# Fitting a nanobody to a DUF4476 domain-containing protein

How do you grip a surface where oily side chains sit among charged and polar ones? Covering a hydrophobic group frees ordered water, but covering a polar group strips away hydrogen bonds that need replacing. A largely helical site on our target, a DUF4476 domain-containing protein, poses this problem to a nanobody. All structures and binding effects here are computed, not measured in a laboratory.

Target sequence: MKKFSILILLMLCPLASFAKGPNCYSWPMNMTLAWMKNENIVDIRKLDESKTKITQLVSEEIKKGVYTQIYNFVFYDTHGNSYQVITKSQASYEECSISDVNKYLISKSQVH

Starting nanobody: QVQLVESGGGLVQPGGSLRLSCAASGFTFDDYAMNWVRQPPGKGLEWVSGISPFGFLKTYADSVEGRFTIIRDNDKKMVYLQMTSLKTEDTAVYYCAKDKRIYYIPSSNLGAFDSEGQGTQVTVSS

A model of the two together, with the target as the first chain:
């Protein structure tokens, strides 16, 4: 009966001039993984997917229907090492892959 | 050149489980999203599930979410579909499908696929 309660809560989200934009984290994540593989930054087969942390830092509409999005990814390998990558890309509600993905390896931390 | 060989189908009662397998060859397997599609009797193809090239994103049709699990093993070049709580509506020929776009995320759009195998029959009946 009350299955629309989630929709009501979404309508109460902040009124700030946030550009919401599409949820497109998977495209920059895939391109980052490909990039780390091709640059030999890490053996991506040893990454633990279940521990990956994803944060959208920015989603800003730059023209009608097109958003610039910045993501923070933290990947963890099976040895406890972590790899933090910031990405910048553009997306729309119709397609997440409308631009190349800029990728910046921010930090690499080892666990002893 | 691209070859996808599905197996693991069979006859099962409602509430039962099956695990489908797909052996892939003829392309750089790690570089492409992989999918399961199915064709119920007398109906068109429908997308079931997809998995990103490196296995970090898994997606499911609403009708199977919570019951099916897609898995890939890039070392063995295998895709699996673990099916549980099977229903008669799940009766179909199941095909493994390769996305045509390198490094793309899974897509429920059947037009994104360039290769499918011969399929494996799953029959769920009491």
């Amino acid at each position: 009966m009350k299955k629309f309660s989630i929709l009501i809560l979404l309508m109460l989200c902040p009124l700030a001039s946030f550009a919401k934009g599409p949820n497109c984290y998977s495209w920059p994540m895939n391109m980052t993984l490909a990039w780390m593989k091709n640059e030999n930054i890490v053996d991506i087969r040893k990454l633990d997917e279940s521990k990956t942390k994803i944060t959208q830092l920015v989603s800003e509409e730059i023209k009608k229907g097109v958003y610039t999005q910045i993501y923070n990814f933290v990947f963890y390998d099976t040895h406890g090492n972590s790899y933090q990558v910031i990405t910048k890309s553009q997306a729309s509600y119709e397609e997440c892959s409308i631009s190349d993905v800029n990728k910046y390896l921010i930090s690499k931390s080892q666990v002893h | 050149q691209v070859q996808l060989v599905e197996s693991g189908g069979g006859l099962v009662q409602p509430g039962g489980s099956l695990r489908l397998s797909c052996a892939a060859s003829g392309f750089t397997f790690d570089d492409y999203a992989m999918n399961w599609v199915r064709q119920p009797p007398g109906k068109g193809l429908e997308w079931v599930s997809g998995i990103s090239p490196f296995g970090f994103l898994k997606t499911y049709a609403d009708s199977v979410e919570g019951r099916f699990t897609i898995i890939r093993d890039n070392d063995k070049k295998m895709v699996y579909l673990q099916m549980t709580s099977l229903k008669t509506e799940d009766t179909a020929v199941y095909y493994c499908a390769k996305d045509k776009r390198i490094y793309y995320i899974p897509s429920s759009n059947l037009g994104a696929f360039d290769s499918e195998g011969q399929g494996t029959q799953v029959t769920v009946s009491s």

Residues are numbered sequentially along each chain, not by an antibody scheme. Every substitution is in the nanobody, and each mutant is built on and compared with the current lead, initially the starting design.

1. Q: Should histidine in place of Lys58 be considered a gain-of-binding substitution? A: No, predicted binding is about the same. Lys58 forms a salt bridge with the target's Glu49, which the shorter, mostly neutral histidine only grazes. The bridge apparently adds little, and the current lead keeps lysine.

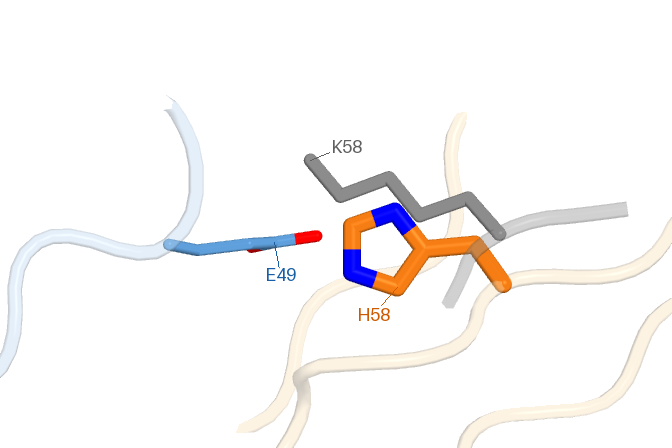
Histidine (orange) in place of Lys58 (gray), with the target's Glu49 (blue). Dashes in these pictures mark polar contacts in a single prediction; the text follows the consensus of the predictions, so the two can differ.

2. Q: Can you tell me whether tryptophan in place of Phe56 improves or worsens binding? A: It improves predicted binding. Phe56 rests against the target's Met29, Leu33, Leu47, Glu49 and Phe75. Tryptophan keeps these neighbors and reaches Thr52 too, suggesting that its larger ring system fills this mostly hydrophobic patch better. Elsewhere, binder Leu57 gains contact with target Tyr25 and Met29, while binder Asp75 loses its salt bridge to target Arg45. Trp56 is carried forward.

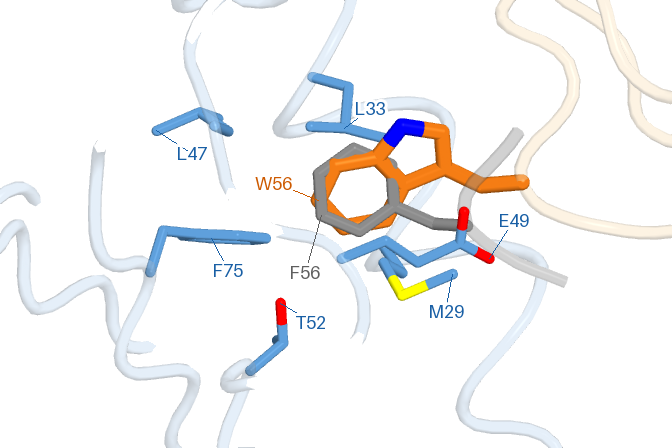
Tryptophan in place of Phe56, with target Met29, Leu33, Leu47, Glu49, Thr52 and Phe75.

3. Q: I'm worried isoleucine in place of Leu57 might wreck binding. Should I be? A: No, it is predicted to enhance it. Isoleucine, which branches closer to the backbone, keeps leucine's contacts with target Ser26 and Met29 but loses Tyr25. The contacts don't explain the gain. Ile57 joins the current lead.

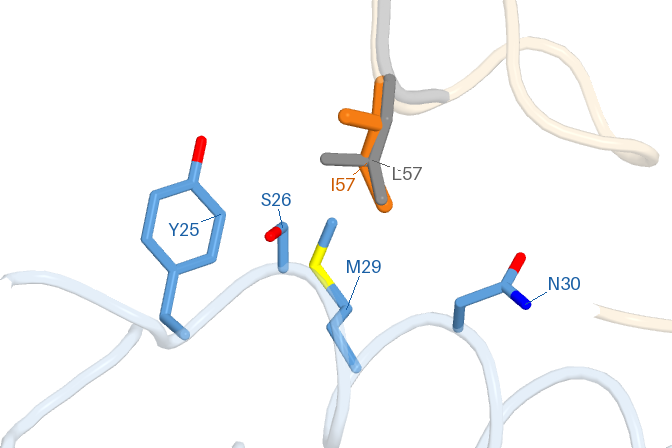
Isoleucine in place of Leu57, with target Tyr25, Ser26, Met29 and Asn30.

4. Q: Does leucine in place of Trp56 count as a gain for binding? A: No, predicted binding falls sharply. Tryptophan spans the target patch around Leu33, Leu47 and Phe75, whereas this mutant cannot be placed reliably on the target. Hydrophobicity alone seems insufficient without a broad ring, and Trp56 stays.

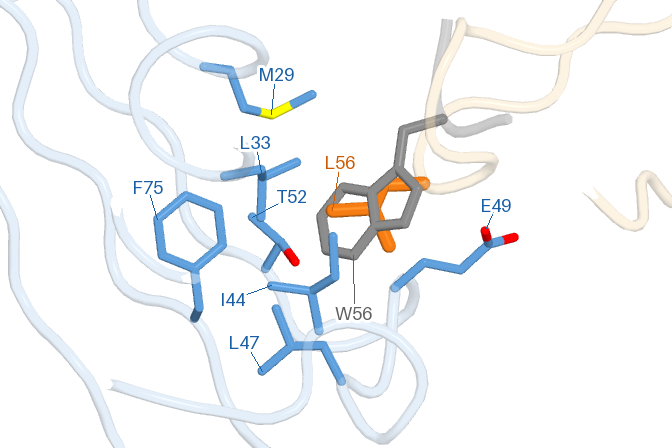
Leucine in place of Trp56, with target residues including Leu33, Leu47 and Phe75.

5. Q: Does leucine in place of Tyr104 improve or worsen binding? A: It greatly worsens predicted binding. Both side chains touch target Trp27, but an aromatic ring probably matches that flat surface better. Binder Ile105 also loses contact with target Asn30. Salt bridges appear from binder Asp30 to target Lys37 and from binder Asp75 to target Arg45, without making up the loss. Tyr104 stays.

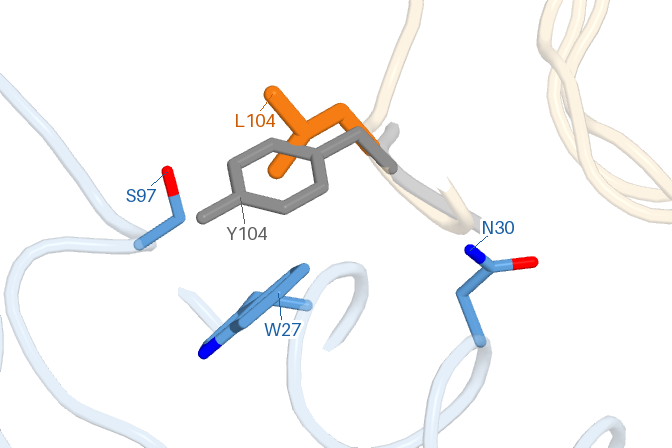
Leucine in place of Tyr104, with target Trp27, Asn30 and Ser97.

6. Q: Should I worry that aspartate in place of Phe54 might wreck binding? A: Yes, binding is predicted to be far worse. Phe54 lies against target Leu33, Ala34, Lys37 and Ile44, while the mutant has no dependable bound structure. Even with a lysine nearby, a small charged group is probably a poor exchange for a ring on this largely nonpolar surface. Phe54 stays.

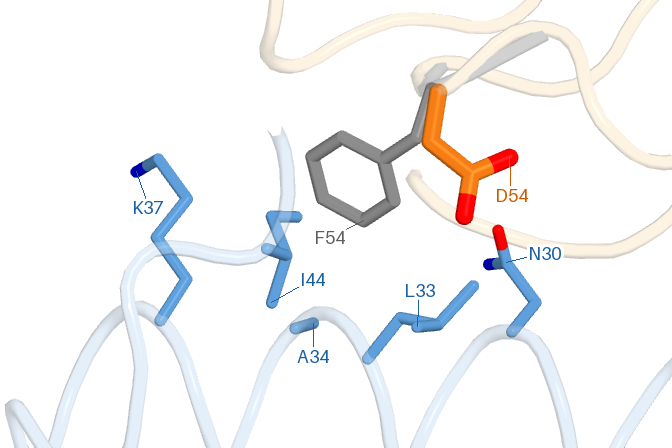
Aspartate in place of Phe54, overlaid on the earlier design's pose, with target Asn30, Leu33, Ala34, Lys37 and Ile44.

7. Q: Should arginine in place of Trp56 be considered a gain-of-binding substitution? A: No, the computed loss is large. Arginine could in principle pair with target Glu49, but no convincing bound arrangement emerges. Most of tryptophan's other neighbors are hydrophobic and likely suit a charge poorly. The current lead keeps Trp56.

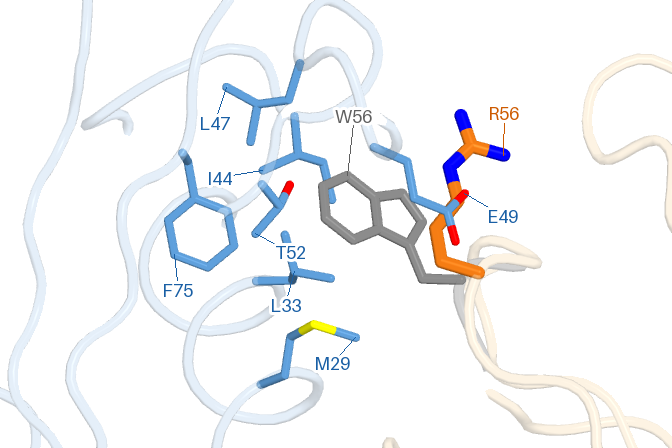
Arginine in place of Trp56, overlaid on the earlier design's pose, with target residues including Leu33, Leu47, Glu49 and Phe75.

8. Q: Can you tell me whether tyrosine in place of Asp31 helps or hurts binding? A: It is predicted to help. Asp31 forms a salt bridge with target Lys37 in the starting design but hardly reaches it in the current lead. Tyrosine makes no consistent target contact, so the contacts leave this gain unexplained. Tyr31 is carried forward.

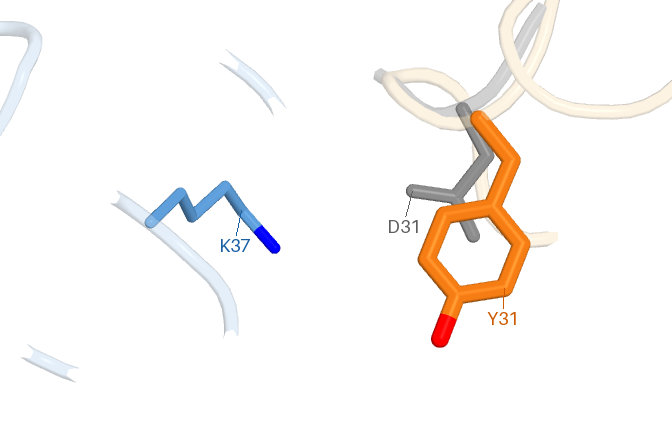
Tyrosine in place of Asp31, with target Lys37.

9. Q: I'm worried phenylalanine in place of Trp56 might spoil binding. Should I be? A: Yes, restoring the original residue makes predicted binding much worse. The smaller ring keeps target Leu33, Leu47, Glu49 and Phe75 but loses Met29 and Thr52, again suggesting that coverage matters. Binder Tyr103 gains contact with target Met31 but loses a hydrogen bond to target Asn38, and binder Ile105 slips off target Trp27. The binder's Asp30 and Asp75 salt bridges appear without rescuing the mutant. Trp56 stays.

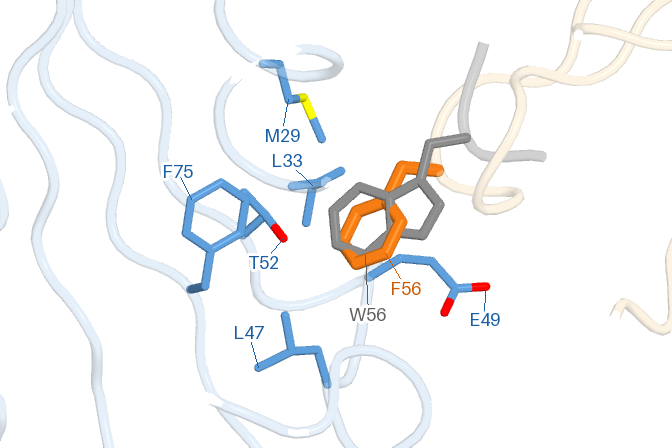
Phenylalanine in place of Trp56, with target Met29, Leu33, Leu47, Glu49, Thr52 and Phe75.

10. Q: Is glutamine in place of Tyr103 a gain-of-binding substitution? A: No, modelled binding drops steeply. Tyr103 makes a backbone hydrogen bond with target Asn30, leans on Ala34 and hydrogen-bonds to Asn38. Glutamine retains only the backbone bond, so the missing side-chain contacts probably matter. Binder Asp30 and Asp75 again gain salt bridges, but the current lead keeps tyrosine.

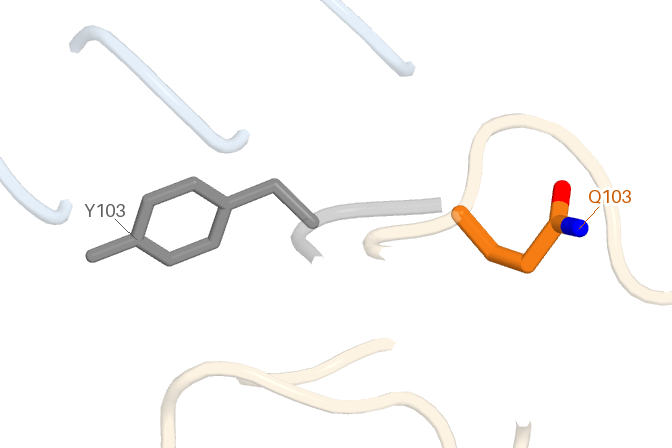
Glutamine in place of Tyr103, with the old binder overlaid on the new pose and no target residue close enough to draw.

11. Q: Does leucine in place of Phe54 strengthen or weaken binding? A: It is expected to weaken it severely. Phenylalanine covers the target patch around Ala34 and Ile44, but the leucine mutant yields no trustworthy complex. Since leucine is also nonpolar, the ring's size and flatness seem to count. Phe54 stays.

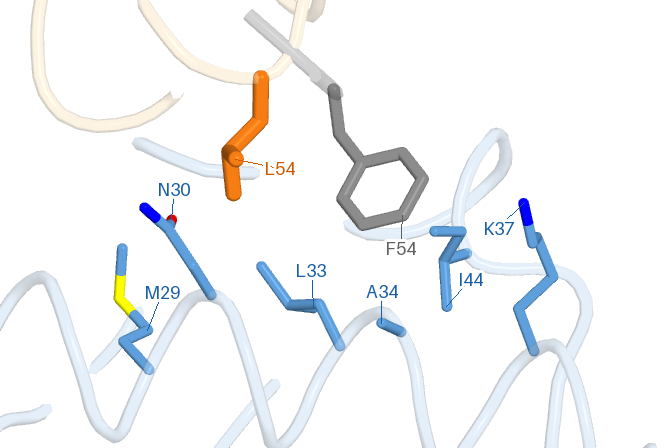
Leucine in place of Phe54, with target residues including Leu33, Ala34, Lys37 and Ile44.

12. Q: Should I be concerned about histidine in place of Tyr103? A: Yes, binding is predicted to suffer badly. Histidine preserves the backbone bond with target Asn30 and the contact with Ala34, but not the hydrogen bond to Asn38. Its polar atoms probably cannot reach as far as tyrosine's hydroxyl. Tyr103 stays.

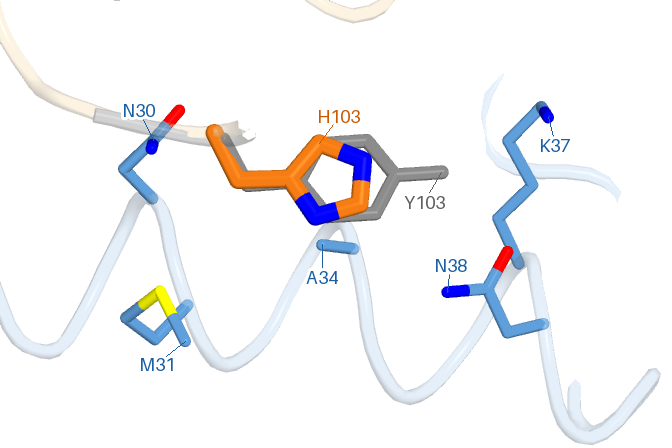
Histidine in place of Tyr103, with target Asn30, Met31, Ala34, Lys37 and Asn38.

13. Q: Should glutamine in place of Phe54 be counted as a gain for binding? A: No, it brings a large predicted loss. The mutant's placement is too uncertain to assign contacts. Glutamine lacks aspartate's charge, but a flexible polar chain presumably cannot reproduce the ring's fit against target Leu33, Ala34, Lys37 and Ile44. The current lead is unchanged.

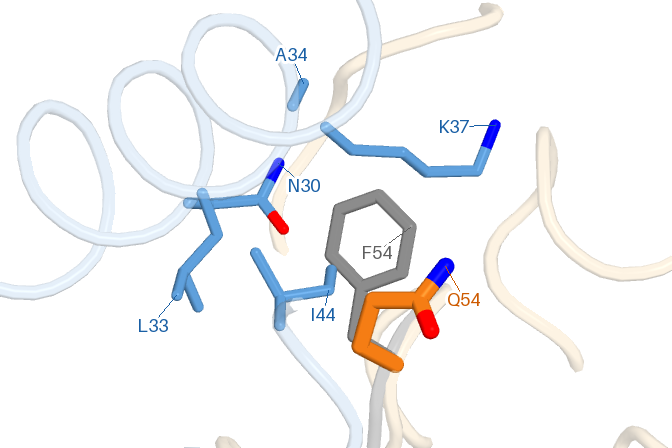
Glutamine in place of Phe54, overlaid on the earlier design's pose, with target Asn30, Leu33, Ala34, Lys37 and Ile44.

14. Q: Can you tell me whether tyrosine in place of Phe54 improves or worsens binding? A: It makes predicted binding far worse. Tyrosine adds only a hydroxyl, yet the complex can no longer be modelled with confidence. The target patch that accepts phenylalanine may lack room or a hydrogen-bond partner for that group. Phe54 stays.

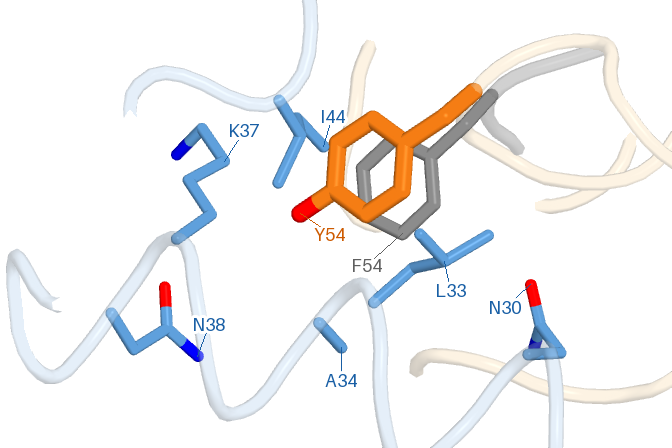
Tyrosine in place of Phe54, with target residues including Leu33, Ala34, Lys37 and Ile44.

15. Q: I'm worried valine in place of Ile105 might wreck binding. Should I be? A: Yes, a major loss is predicted. Ile105 touches target Ser26, Trp27 and Asn30. Valine, one carbon smaller, loses Trp27 while keeping the others, which suggests that the extra reach matters. Ile105 stays.

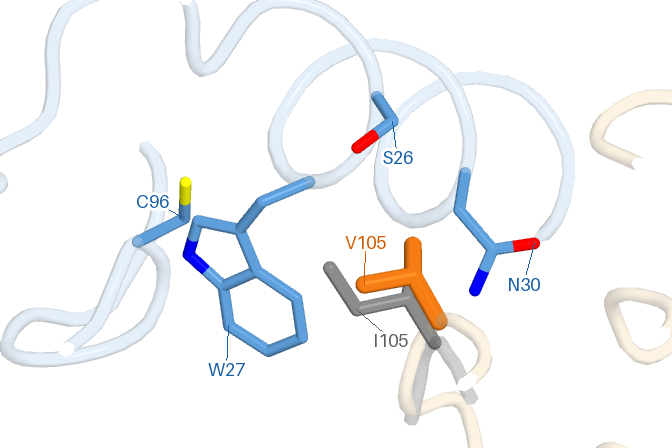
Valine in place of Ile105, with target Ser26, Trp27, Asn30 and Cys96.

16. Q: Should phenylalanine in place of Tyr103 be considered a gain-of-binding substitution? A: No, computed binding is far weaker. Phenylalanine keeps the backbone bond with target Asn30 and the contact with Ala34, but has no hydroxyl for Asn38. A new salt bridge from binder Asp30 to target Lys37 does not compensate. As with glutamine and histidine, the lost hydrogen bond is a likely cause, and Tyr103 stays.

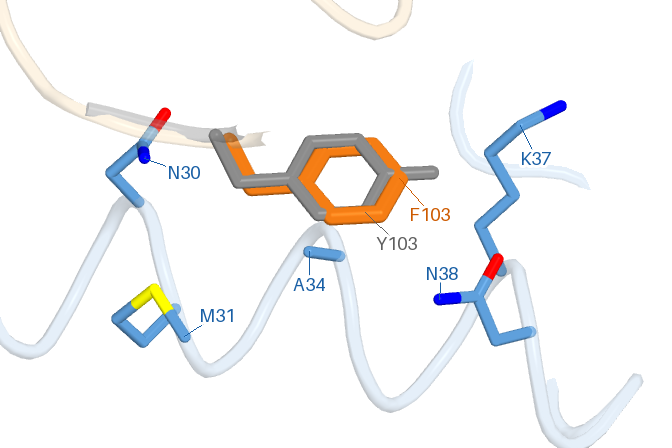
Phenylalanine in place of Tyr103, with target Asn30, Met31, Ala34, Lys37 and Asn38.

The best design overall is mutant 8, with tyrosine in place of Asp31, tryptophan in place of Phe56 and isoleucine in place of Leu57. It is predicted to bind far better than the start, with moderate confidence in the modelled interface.

Final nanobody: QVQLVESGGGLVQPGGSLRLSCAASGFTFDYYAMNWVRQPPGKGLEWVSGISPFGWIKTYADSVEGRFTIIRDNDKKMVYLQMTSLKTEDTAVYYCAKDKRIYYIPSSNLGAFDSEGQGTQVTVSS

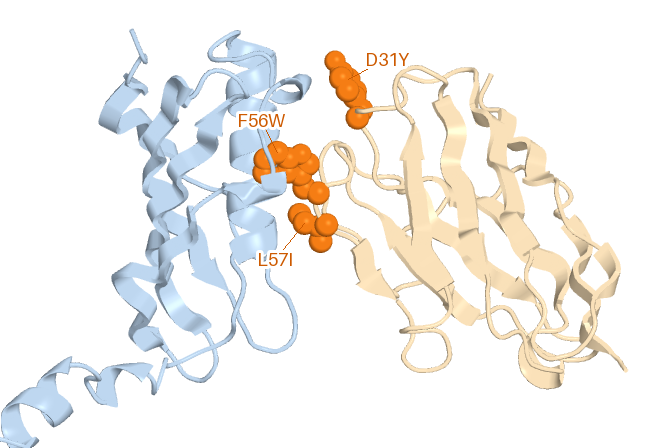
The final complex, with the target pale blue, the nanobody pale orange and the side chains that differ from the start as orange spheres.

So what does this target want? The predictions favor an interface carried by binder positions 54, 56, 57 and 103 to 105. Position 54 prefers phenylalanine against the target's Ala34 and Ile44, and position 56 prefers a broad tryptophan spanning the patch from Met29 to Thr52. At 57, isoleucine ranks above leucine. Position 103 favors tyrosine, probably for its hydrogen bond to target Asn38, while the binder's aromatic Tyr104 and branched Ile105 cover target Trp27. Tyrosine at 31 is favored too, though it has no steady partner.

The predictions argue against shrinking side chains at 54, 56, 104 or 105, adding polarity at 54 or positive charge at 56, and removing the hydroxyl at 103. They give little reason to chase salt bridges at the expense of closely fitting nonpolar surfaces and a well-placed hydrogen bond.